# Editing an antibody Fv against a mouse ubiquitin-like domain

The target is the ubiquitin-like domain of mouse IQ motif and ubiquitin-like domain-containing protein: ATVKIVLIPAGQEIIMPFRVDAPFRFLKEHFAHLLHIPHYVLQITHEGIIVGNNESLIQYGIKPQEIVQVEVFSTLP

The starting antibody Fv, numbered sequentially along each chain, is: VH: EVQLVQSGAEVKKPGESLNISCKASGYTFTDYHIAWVRQLPGKGLEWMGIILVRHGPTRYSPSFQGQVTISADKSISTAYLQWRSLKASDSAVYYCARYDASIRAFDLWGRGTLVTVSS VL: QSVLTQPPSVSGAPGQRVTISCAGSSSVDLERSDVYWYQQLPGTAPKLLIYGNNKRPSGVPDRFSGSKSGTSASLAITGLQAEDEADYYCQSTDLGDNVYTVFGTGTKVTVL

This is the structural model for those sequences.
Amino acid sequence: ATVKIVLIPAGQEIIMPFRVDAPFRFLKEHFAHLLHIPHYVLQITHEGIIVGNNESLIQYGIKPQEIVQVEVFSTLP
Amino acid sequence: EVQLVQSGAEVKKPGESLNISCKASGYTFTDYHIAWVRQLPGKGLEWMGIILVRHGPTRYSPSFQGQVTISADKSISTAYLQWRSLKASDSAVYYCARYDASIRAFDLWGRGTLVTVSS
Amino acid sequence: QSVLTQPPSVSGAPGQRVTISCAGSSSVDLERSDVYWYQQLPGTAPKLLIYGNNKRPSGVPDRFSGSKSGTSASLAITGLQAEDEADYYCQSTDLGDNVYTVFGTGTKVTVL
């Protein structure tokens, strides 16, 4: 699928492909590397629901051809 | 006007099935999520699970996974909590609650459905 | 099962300040998840009182305030009134392998 990433609180949008069966842990690790911060401080939400590290887009009913939004933010102050 | 209207009280026997409902009105049903919360007599609140109304996936508390089914019918703005086989220990008040993603909180609650399961 | 621990009861005279603690655990880590508070008046459904640790919805008096420090959160009620006699629940998120909502054990506030 195509994922629209909204970085919080800045609101910057990033468009990237992400497999619907890939665990969200991979997305956290990707942004942790990109942002030079530990992955365990990142939190991802979809429709206001915090997603689990071992969950995937397919568990949220997202099909491969769909565009889906997630929000990425740090849990640190 | 903005409200969740739950189905009426139920008196059932162990082993019977049950489907209780939560009808939303006064707001766009698919813009929010619906959770179910159990309150045993004299006890606290227990989160049972939530349905993401737009796409229909559910997430359950580990304690309730496999014990109940949460579902929704978008055409009538209604969420459901279902048992295949009730136990006496299911006697409780069951609340539905709307989850507002913008504040990440349960900002609207039904009045509760009293379920009594006894021989 | 994960829980958020609250004192079973607290009490105060009218006009006094009371506080209700909410303690996290290893999997309900309040440093990493927000805390919400709900008021349940006798015989009624819960009502949202505080969201996002310290924010009040419209219609909630400013004598209700929330705070969070480290792995603990607190609800304060100042100017305690008879109508504040209710059960109060904190709520947060278990961020383990399975992410789910967790309510606190509940605190009964008695107005003397």
């Amino acid at each position: 699928a195509t994922v629209k990433i909204v970085l919080i609180p800045a609101g910057q949008e990033i468009i990237m492909p992400f497999r619907v069966d890939a665990p969200f842990r991979f997305l956290k690790e990707h942004f942790a590397h990109l942002l030079h911060i530990p992955h365990y401080v990142l939190q991802i939400t979809h429709e206001g629901i915090i997603v689990g590290n071992n969950e995937s887009l397919i568990q949220y009913g997202i099909k491969p051809q769909e565009i889906v939004q997630v929000e990425v933010f740090s849990t640190l102050p | 006007e903005v409200q969740l209207v739950q189905s009426g009280a139920e008196v059932k026997k162990p082993g019977e099935s049950l489907n209780i409902s939560c009808k939303a009105s006064g707001y766009t049903f698919t813009d929010y999520h619906i959770a179910w919360v159990r309150q045993l007599p004299g006890k606290g609140l227990e989160w049972m699970g939530i349905i993401l109304v737009r796409h229909g996936p559910t997430r359950y508390s580990p304690s309730f996974q496999g014990q109940v089914t949460i579902s929704a019918d978008k055409s009538i703005s209604t969420a459901y909590l279902q048992w295949r086989s009730l136990k006496a220990s299911d006697s409780a008040v069951y609340y539905c609650a709307r989850y507002d993603a913008s504040i990440r909180a349960f900002d609207l609650w039904g009045r509760g459905t009293l379920v009594t399961v006894s021989s | 099962q994960s829980v958020l621990t609250q004192p079973p009861s607290v009490s105060g005279a009218p006009g006094q300040r009371v506080t209700i603690s909410c303690a996290g655990s290893s999997s309900v880590d309040l440093e990493r998840s927000d805390v919400y508070w709900y008021q349940q008046l006798p015989g009624t459904a819960p009502k949202l009182l505080i969201y996002g640790n310290n924010k009040r919805p419209s219609g909630v008096p400013d004598r209700f305030s929330g705070s969070k420090s480290g792995t603990s959160a607190s609800l304060a009620i100042t100017g305690l009134q008879a109508e504040d006699e209710a059960d109060y629940y904190c709520q947060s998120t278990d961020l383990g392998d399975n992410v789910y909502t967790v309510f606190g054990t509940g605190t009964k506030v008695t107005v003397l």

All structures and outcomes here are computed predictions, not laboratory measurements.

## Candidate 1: heavy-chain R104D

Heavy-chain R104, in CDR-H3, packs against F73 on a target strand. Given R104D, predicted binding drops sharply, and the starting design remains the parent sequence. The complex can no longer be modelled with confidence. Aspartate is much shorter than arginine and opposite in charge, and either difference could be responsible.

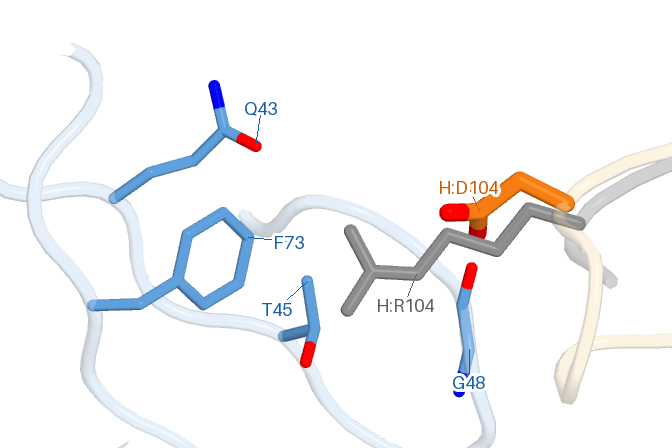
Heavy-chain R104D laid onto the parent's pose near target Q43, T45, G48 and F73, with the old side chain gray, the new one orange and target residues blue. These views use one predicted model apiece and draw its polar contacts as dashes; the text counts only contacts that most of the models share.

## Candidate 2: heavy-chain P57A

Heavy-chain P57, in CDR-H2, rests against Y60 on a target helix. After P57A, the binder is predicted to hold the target more tightly, and the edit is carried forward. Alanine keeps the same contact, so the contacts do not explain the gain. Removing proline's backbone constraint may let the loop settle more comfortably.

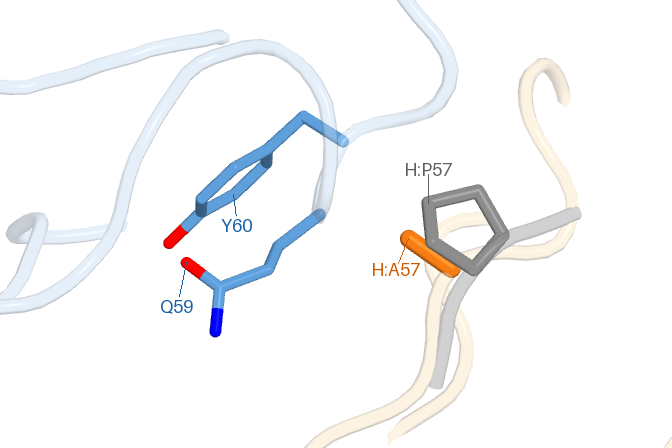
Heavy-chain P57A beside target Q59 and Y60.

## Candidate 3: heavy-chain H55I

Heavy-chain H55, also in CDR-H2, only grazes target E47, Y60 and I62. H55I greatly weakens predicted affinity and is discarded. Isoleucine packs on target Y60, but heavy-chain H33 loses its packing on target E47. A branched, nonpolar side chain may fit poorly at this partly polar site and disturb its neighbours.

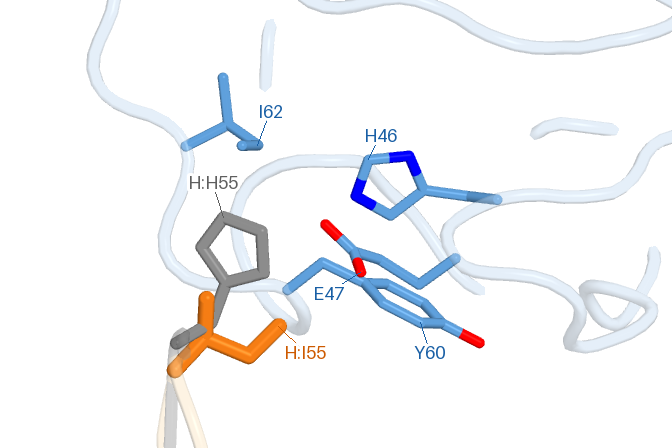
Heavy-chain H55I among target H46, E47, Y60 and I62.

## Candidate 4: heavy-chain R104N

This edit replaces the heavy-chain arginine that lies against target F73 with neutral asparagine. Swapping in R104N is expected to leave a much weaker binder, so the parent sequence stands. As with aspartate, no reliable binding arrangement emerges. Negative charge therefore seems insufficient to explain the earlier loss: both replacements lack arginine's reach and positive charge.

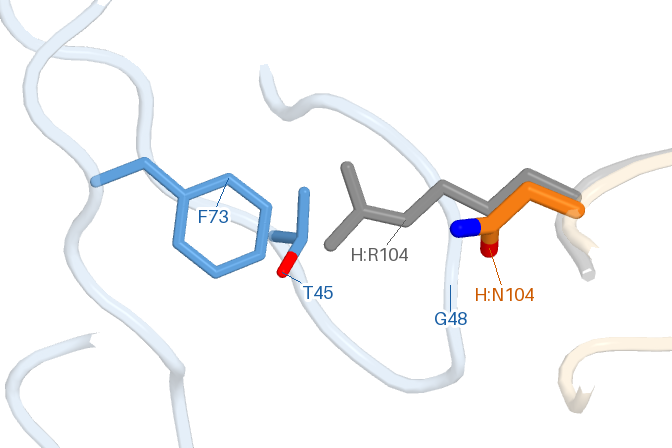
Heavy-chain R104N laid onto the parent's pose near target T45, G48 and F73.

## Candidate 5: light-chain T93L

Light-chain T93, in CDR-L3, packs on I50 in a target loop. With T93L, predicted binding falls, and threonine stays. Although larger and more hydrophobic, leucine makes only glancing contact with I50. Light-chain D97 gains packing and a backbone hydrogen bond with target N54, while heavy-chain Y99 loses its packing on target G48. The extra bulk probably shifts the fit around this loop.

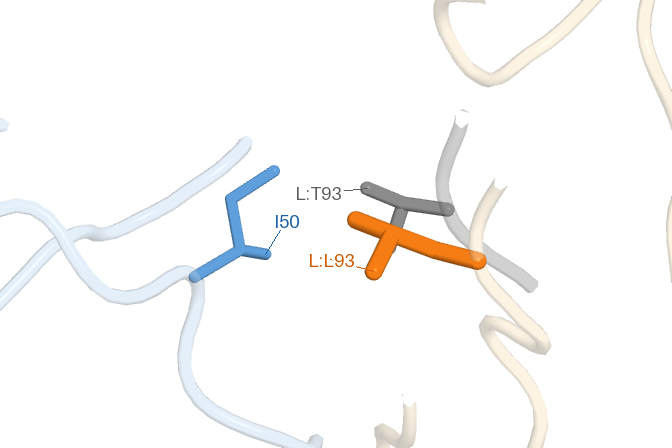
Light-chain T93L beside target I50.

## Candidate 6: heavy-chain Y99F

Heavy-chain Y99, in CDR-H3, packs on target G48 and I49 and hydrogen-bonds to the G48 backbone. After Y99F, the modelled grip is tighter than that of the parent sequence, and the edit joins P57A. Phenylalanine gives up the hydrogen bond but preserves the packing. Burying a hydroxyl means stripping away its water, a cost that this bond may not have repaid.

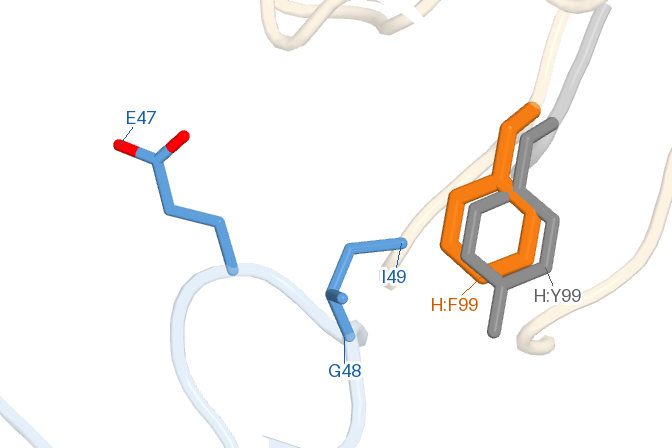
Heavy-chain Y99F beside target E47, G48 and I49.

## Candidate 7: light-chain R32D

Light-chain R32, in CDR-L1, packs on target Y40 and T75 and hydrogen-bonds to the Y40 backbone. Its own backbone bonds to target Q43. R32D weakens predicted affinity and is not kept. Only the bond to Q43 survives, as it does not require a particular side chain. Aspartate appears too short to reach arginine's other partners.

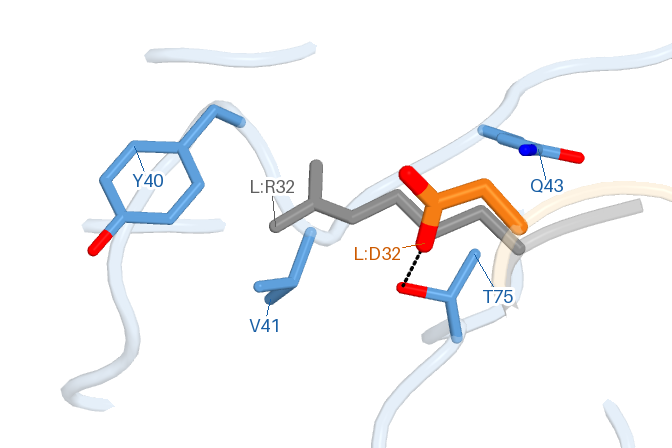
Light-chain R32D near target Y40, V41, Q43 and T75.

## Candidate 8: light-chain V99T

Light-chain V99, in CDR-L3, packs on target I50. Swapping in V99T is predicted to leave an about equally good binder, and the parent sequence keeps valine.

Threonine hydrogen-bonds to the target I50 backbone, packs on I50, V51 and G52, and bonds through its own backbone to E55. Light-chain D97 also gains backbone hydrogen bonds with target N53 and N54, while heavy-chain L52 loses its packing on target I49. That loss and the cost of burying polar groups may offset the additions.

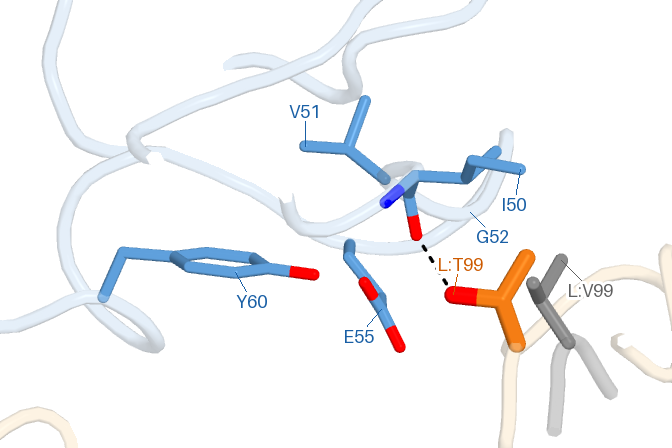
Light-chain V99T near target I50, V51, G52 and E55.

## Candidate 9: heavy-chain H55K

In the present parent sequence, heavy-chain H55 packs on G61 and I62 in a target loop. Given H55K, predicted binding rises, and this candidate becomes the parent sequence. Lysine retains that packing and adds a salt bridge to target E66, although light-chain R32 loses its hydrogen bond to the target Y40 backbone. Lysine probably suits the site because its flexible stem lies along the loop while its charged tip reaches the glutamate, something isoleucine cannot do.

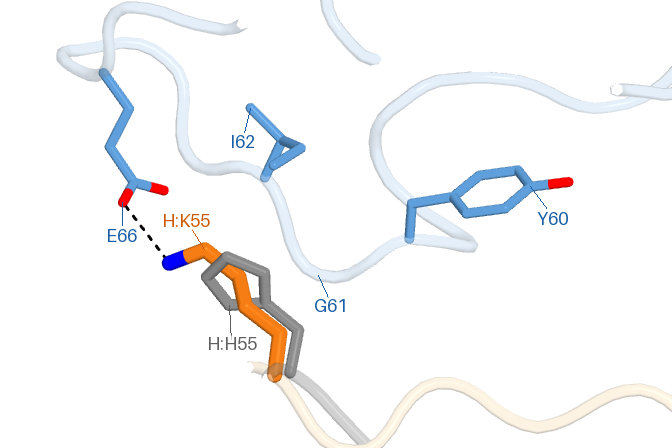
Heavy-chain H55K near target Y60, G61, I62 and E66.

## Candidate 10: light-chain L95H

Light-chain L95 is another CDR-L3 residue that packs on target I50. After L95H, the binder is expected to hold on more loosely, so leucine stays. Histidine still touches I50, but light-chain R32 loses a hydrogen bond that it makes to target T75 in the parent sequence. A polar ring is probably a poorer partner than leucine for the target's hydrophobic isoleucine.

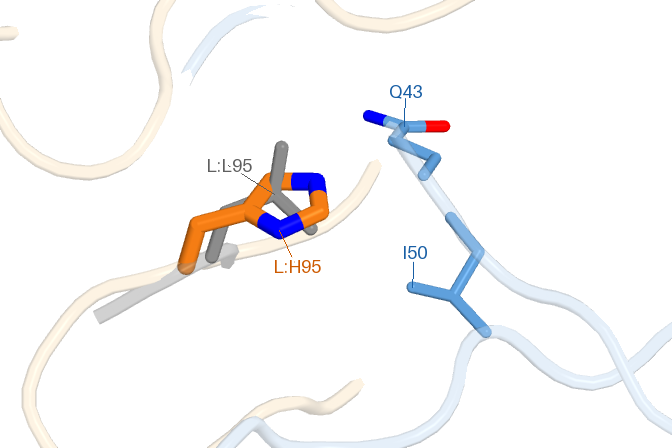
Light-chain L95H near target Q43 and I50.

## Candidate 11: heavy-chain R59W

Heavy-chain R59, in CDR-H2, forms a salt bridge with target E55 and hydrogen-bonds to target Y60 and the I50 backbone. R59W severely weakens predicted affinity and is set aside. The binder's placement becomes uncertain, so no new contacts can be assigned. Tryptophan's rigid, uncharged ring is unlikely to reproduce a network built on arginine's charge and hydrogen-bond donors.

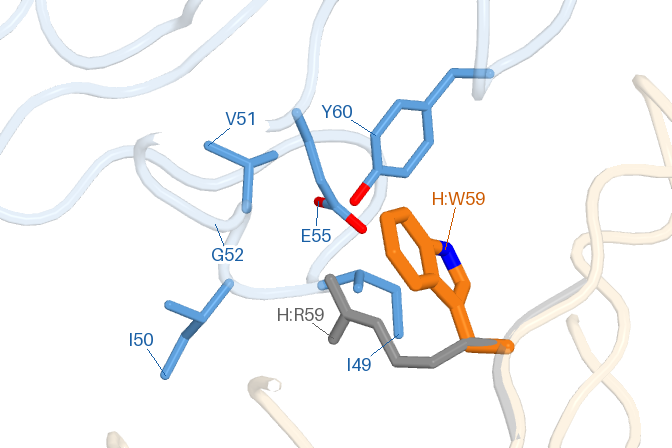
Heavy-chain R59W laid onto the parent's pose near target I50, E55 and Y60.

## Candidate 12: heavy-chain K55Y

Heavy-chain K55 lies along target G61 and I62 and pairs with target E66. Swapping in K55Y is predicted to make a far weaker binder, and lysine is retained. Tyrosine packs on target E47 and I62 but forfeits the salt bridge, and light-chain R32 regains its bond to the target Y40 backbone. Together with the isoleucine result, this suggests that hydrophobic bulk is a poor substitute here for a polar side chain, ideally a positive one.

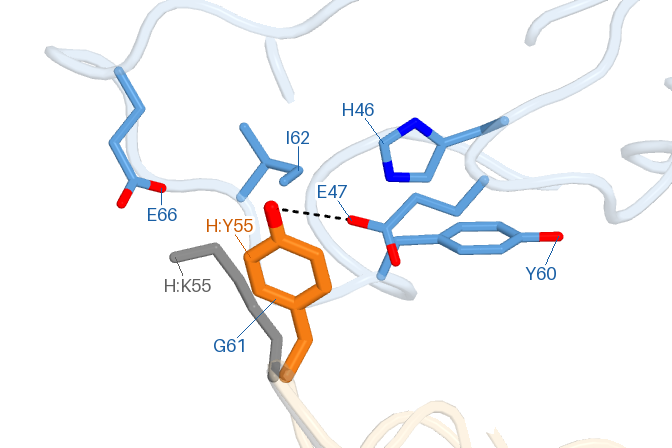
Heavy-chain K55Y near target E47, G61, I62 and E66.

## Candidate 13: heavy-chain F99T

Heavy-chain F99 sets its ring against target G48 and I49. With F99T, computed binding drops steeply, and phenylalanine stays. Threonine makes no lasting contact with the target. Both tyrosine and phenylalanine cover this stretch, where glycine leaves the backbone accessible, so the position appears to need a large, flat side chain.

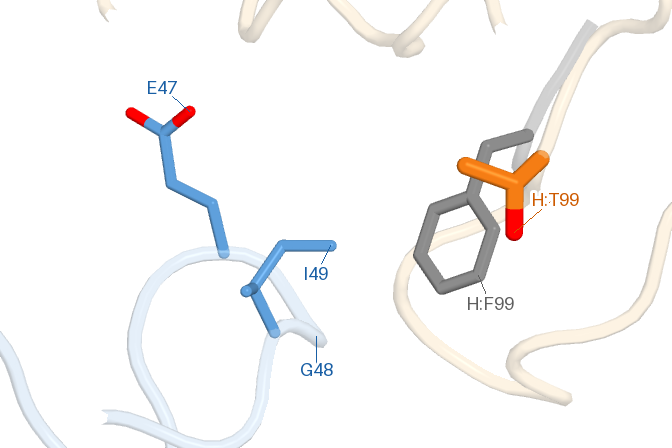
Heavy-chain F99T beside target E47, G48 and I49.

## Candidate 14: heavy-chain R104L

In the current parent sequence, heavy-chain R104 packs on target G48. After R104L, the predicted hold is looser, and the edit is dropped. Leucine preserves the G48 contact, while light-chain R32 loses its hydrogen bond to target T75. The penalty is milder than with aspartate or asparagine, although those were tried in earlier parent sequences. Leucine may stand in for arginine's hydrocarbon stem without replacing its length or charge.

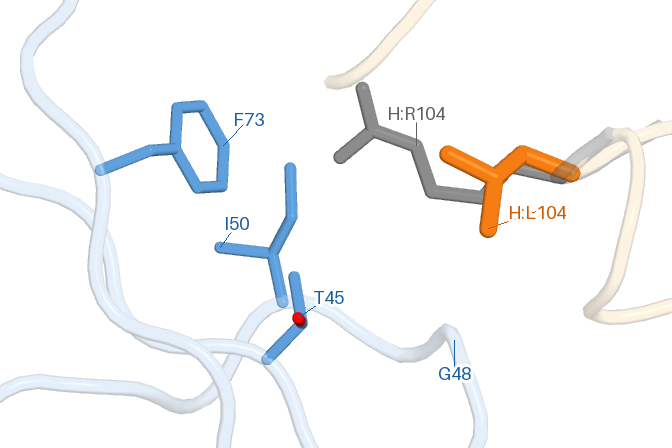
Heavy-chain R104L near target T45, G48, I50 and F73.

## Candidate 15: heavy-chain R54L

Heavy-chain R54, in CDR-H2, forms a salt bridge with target E47. R54L leaves predicted affinity roughly as it is, and the parent sequence is unchanged. Leucine merely brushes E47, and light-chain R32 trades its hydrogen bond to target T75 for one to the Y40 backbone. The lost salt bridge seems to contribute little, perhaps because water competes for both charges.

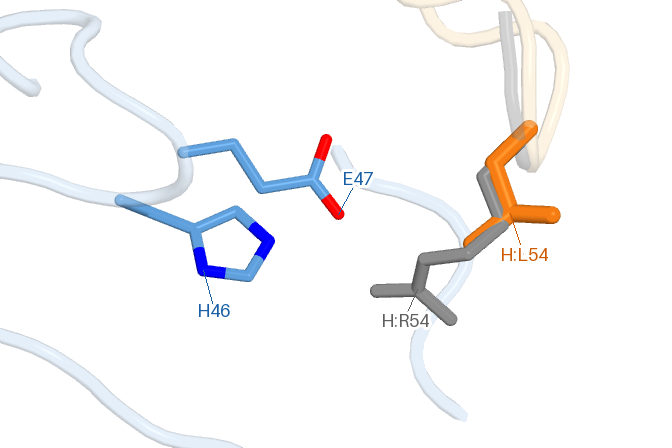
Heavy-chain R54L beside target H46 and E47.

## Candidate 16: heavy-chain R59D

This edit reverses the charge of heavy-chain R59, the partner of target E55, Y60 and the I50 backbone. Swapping in R59D is expected to give a much weaker binder, so arginine stays. Aspartate keeps a hydrogen bond to Y60 but loses the one to I50 and sits close to E55, where like charges probably repel.

The surrounding contacts also rearrange. Heavy-chain L52, R54 and K55 lose contacts with target Y60, E47 and I62, respectively. New hydrogen bonds from heavy-chain K55 to target H46 and the Y60 backbone, and a salt bridge from heavy-chain R104 to target E71, do not appear to compensate.

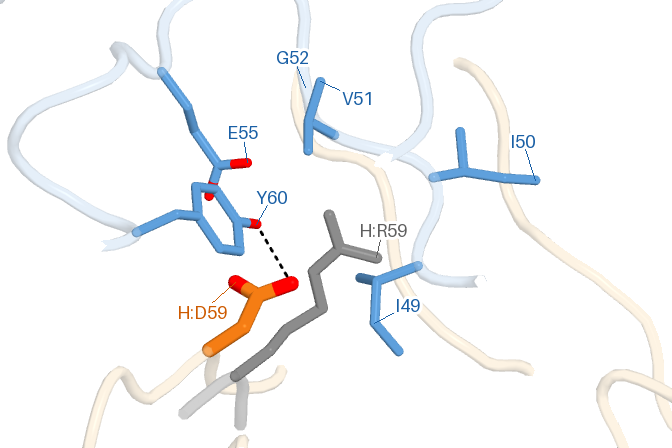
Heavy-chain R59D near target I50, E55 and Y60.

## Candidate 17: heavy-chain H33Y

Heavy-chain H33, in CDR-H1, packs on target E47 and I49 and hydrogen-bonds to the E47 backbone. Given H33Y, predicted binding falls markedly, and the edit is not carried forward.

Tyrosine keeps the hydrogen bond and the I49 contact but no longer packs on E47. Heavy-chain F99 comes away from target G48 and I49, and light-chain T93 from target I50, while heavy-chain A101 picks up target G48 and light-chain D97 picks up target N54. The larger ring probably pushes the target loop out of its close fit.

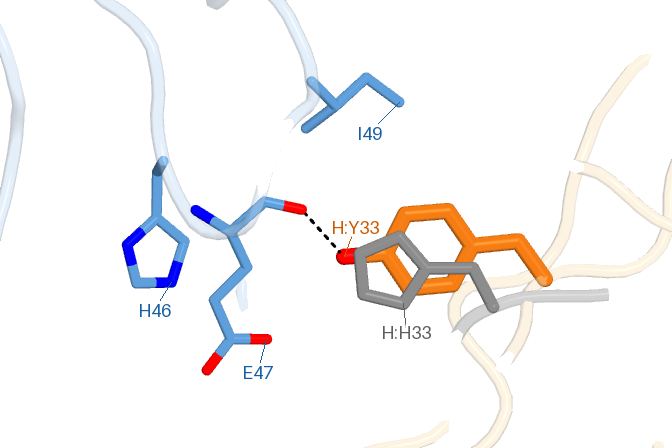
Heavy-chain H33Y beside target H46, E47 and I49.

## Candidate 18: heavy-chain R59G

Glycine removes the heavy-chain side chain that links target E55, Y60 and the I50 backbone. After R59G, the modelled hold is far looser, and the parent sequence stands. Glycine has no persistent target contact, and light-chain R32 switches its hydrogen bond from target T75 to the Y40 backbone. Since glycine adds neither bulk nor negative charge, losing arginine's own interactions likely underlies much of the penalty for every replacement tried here.

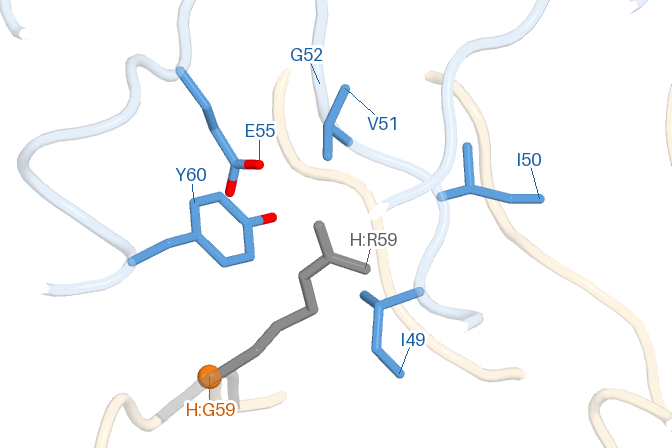
Heavy-chain R59G near target I50, E55 and Y60.

## The final design

The best design is candidate 9, which combines heavy-chain P57A, Y99F and H55K with the original light chain. It is predicted to bind far better than the starting design, and its interface is modelled with confidence.

Its sequence is: VH: EVQLVQSGAEVKKPGESLNISCKASGYTFTDYHIAWVRQLPGKGLEWMGIILVRKGATRYSPSFQGQVTISADKSISTAYLQWRSLKASDSAVYYCARFDASIRAFDLWGRGTLVTVSS VL: QSVLTQPPSVSGAPGQRVTISCAGSSSVDLERSDVYWYQQLPGTAPKLLIYGNNKRPSGVPDRFSGSKSGTSASLAITGLQAEDEADYYCQSTDLGDNVYTVFGTGTKVTVL

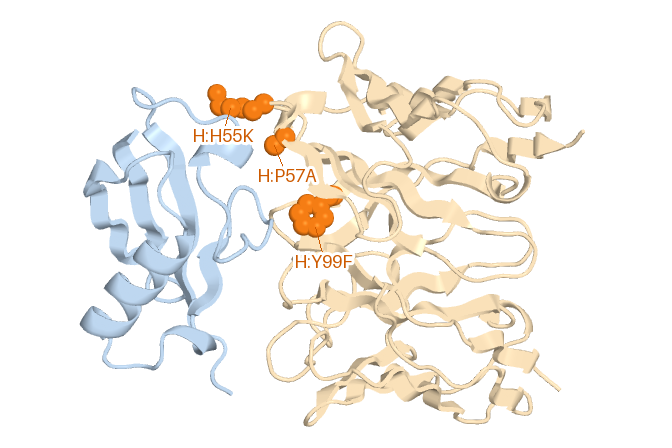
The final complex, with the target pale blue, the binder pale orange and the side chains that differ from the start shown as orange spheres.

## What the target wants from a binder

The predictions favor a close fit around the target loop from E47 to I50. That means histidine at heavy-chain 33, phenylalanine at heavy-chain 99, and compact threonine at light-chain 93 with hydrophobic leucine at light-chain 95 against target I50. Light-chain 99 tolerates valine or threonine. Against target Y60, alanine is preferred to proline at heavy-chain 57.

They also favor long, positive side chains in particular places: arginine at heavy-chain 59 for target E55, Y60 and the I50 backbone, and lysine at heavy-chain 55 for target E66. Arginine is likewise preferred at heavy-chain 104, near target G48 and F73, and at light-chain 32, against target Y40 and T75. The salt bridge from heavy-chain 54 to target E47 appears dispensable.

The predictions argue against shortening the arginines at heavy-chain 59 and 104 and light-chain 32, or making them acidic. They also disfavor hydrophobic bulk at heavy-chain 55 and 59, enlarging heavy-chain 33 or light-chain 93, and removing the ring at heavy-chain 99. Extra hydrogen bonds alone do not assure better predicted binding, and a new contact is best judged alongside the packing it displaces.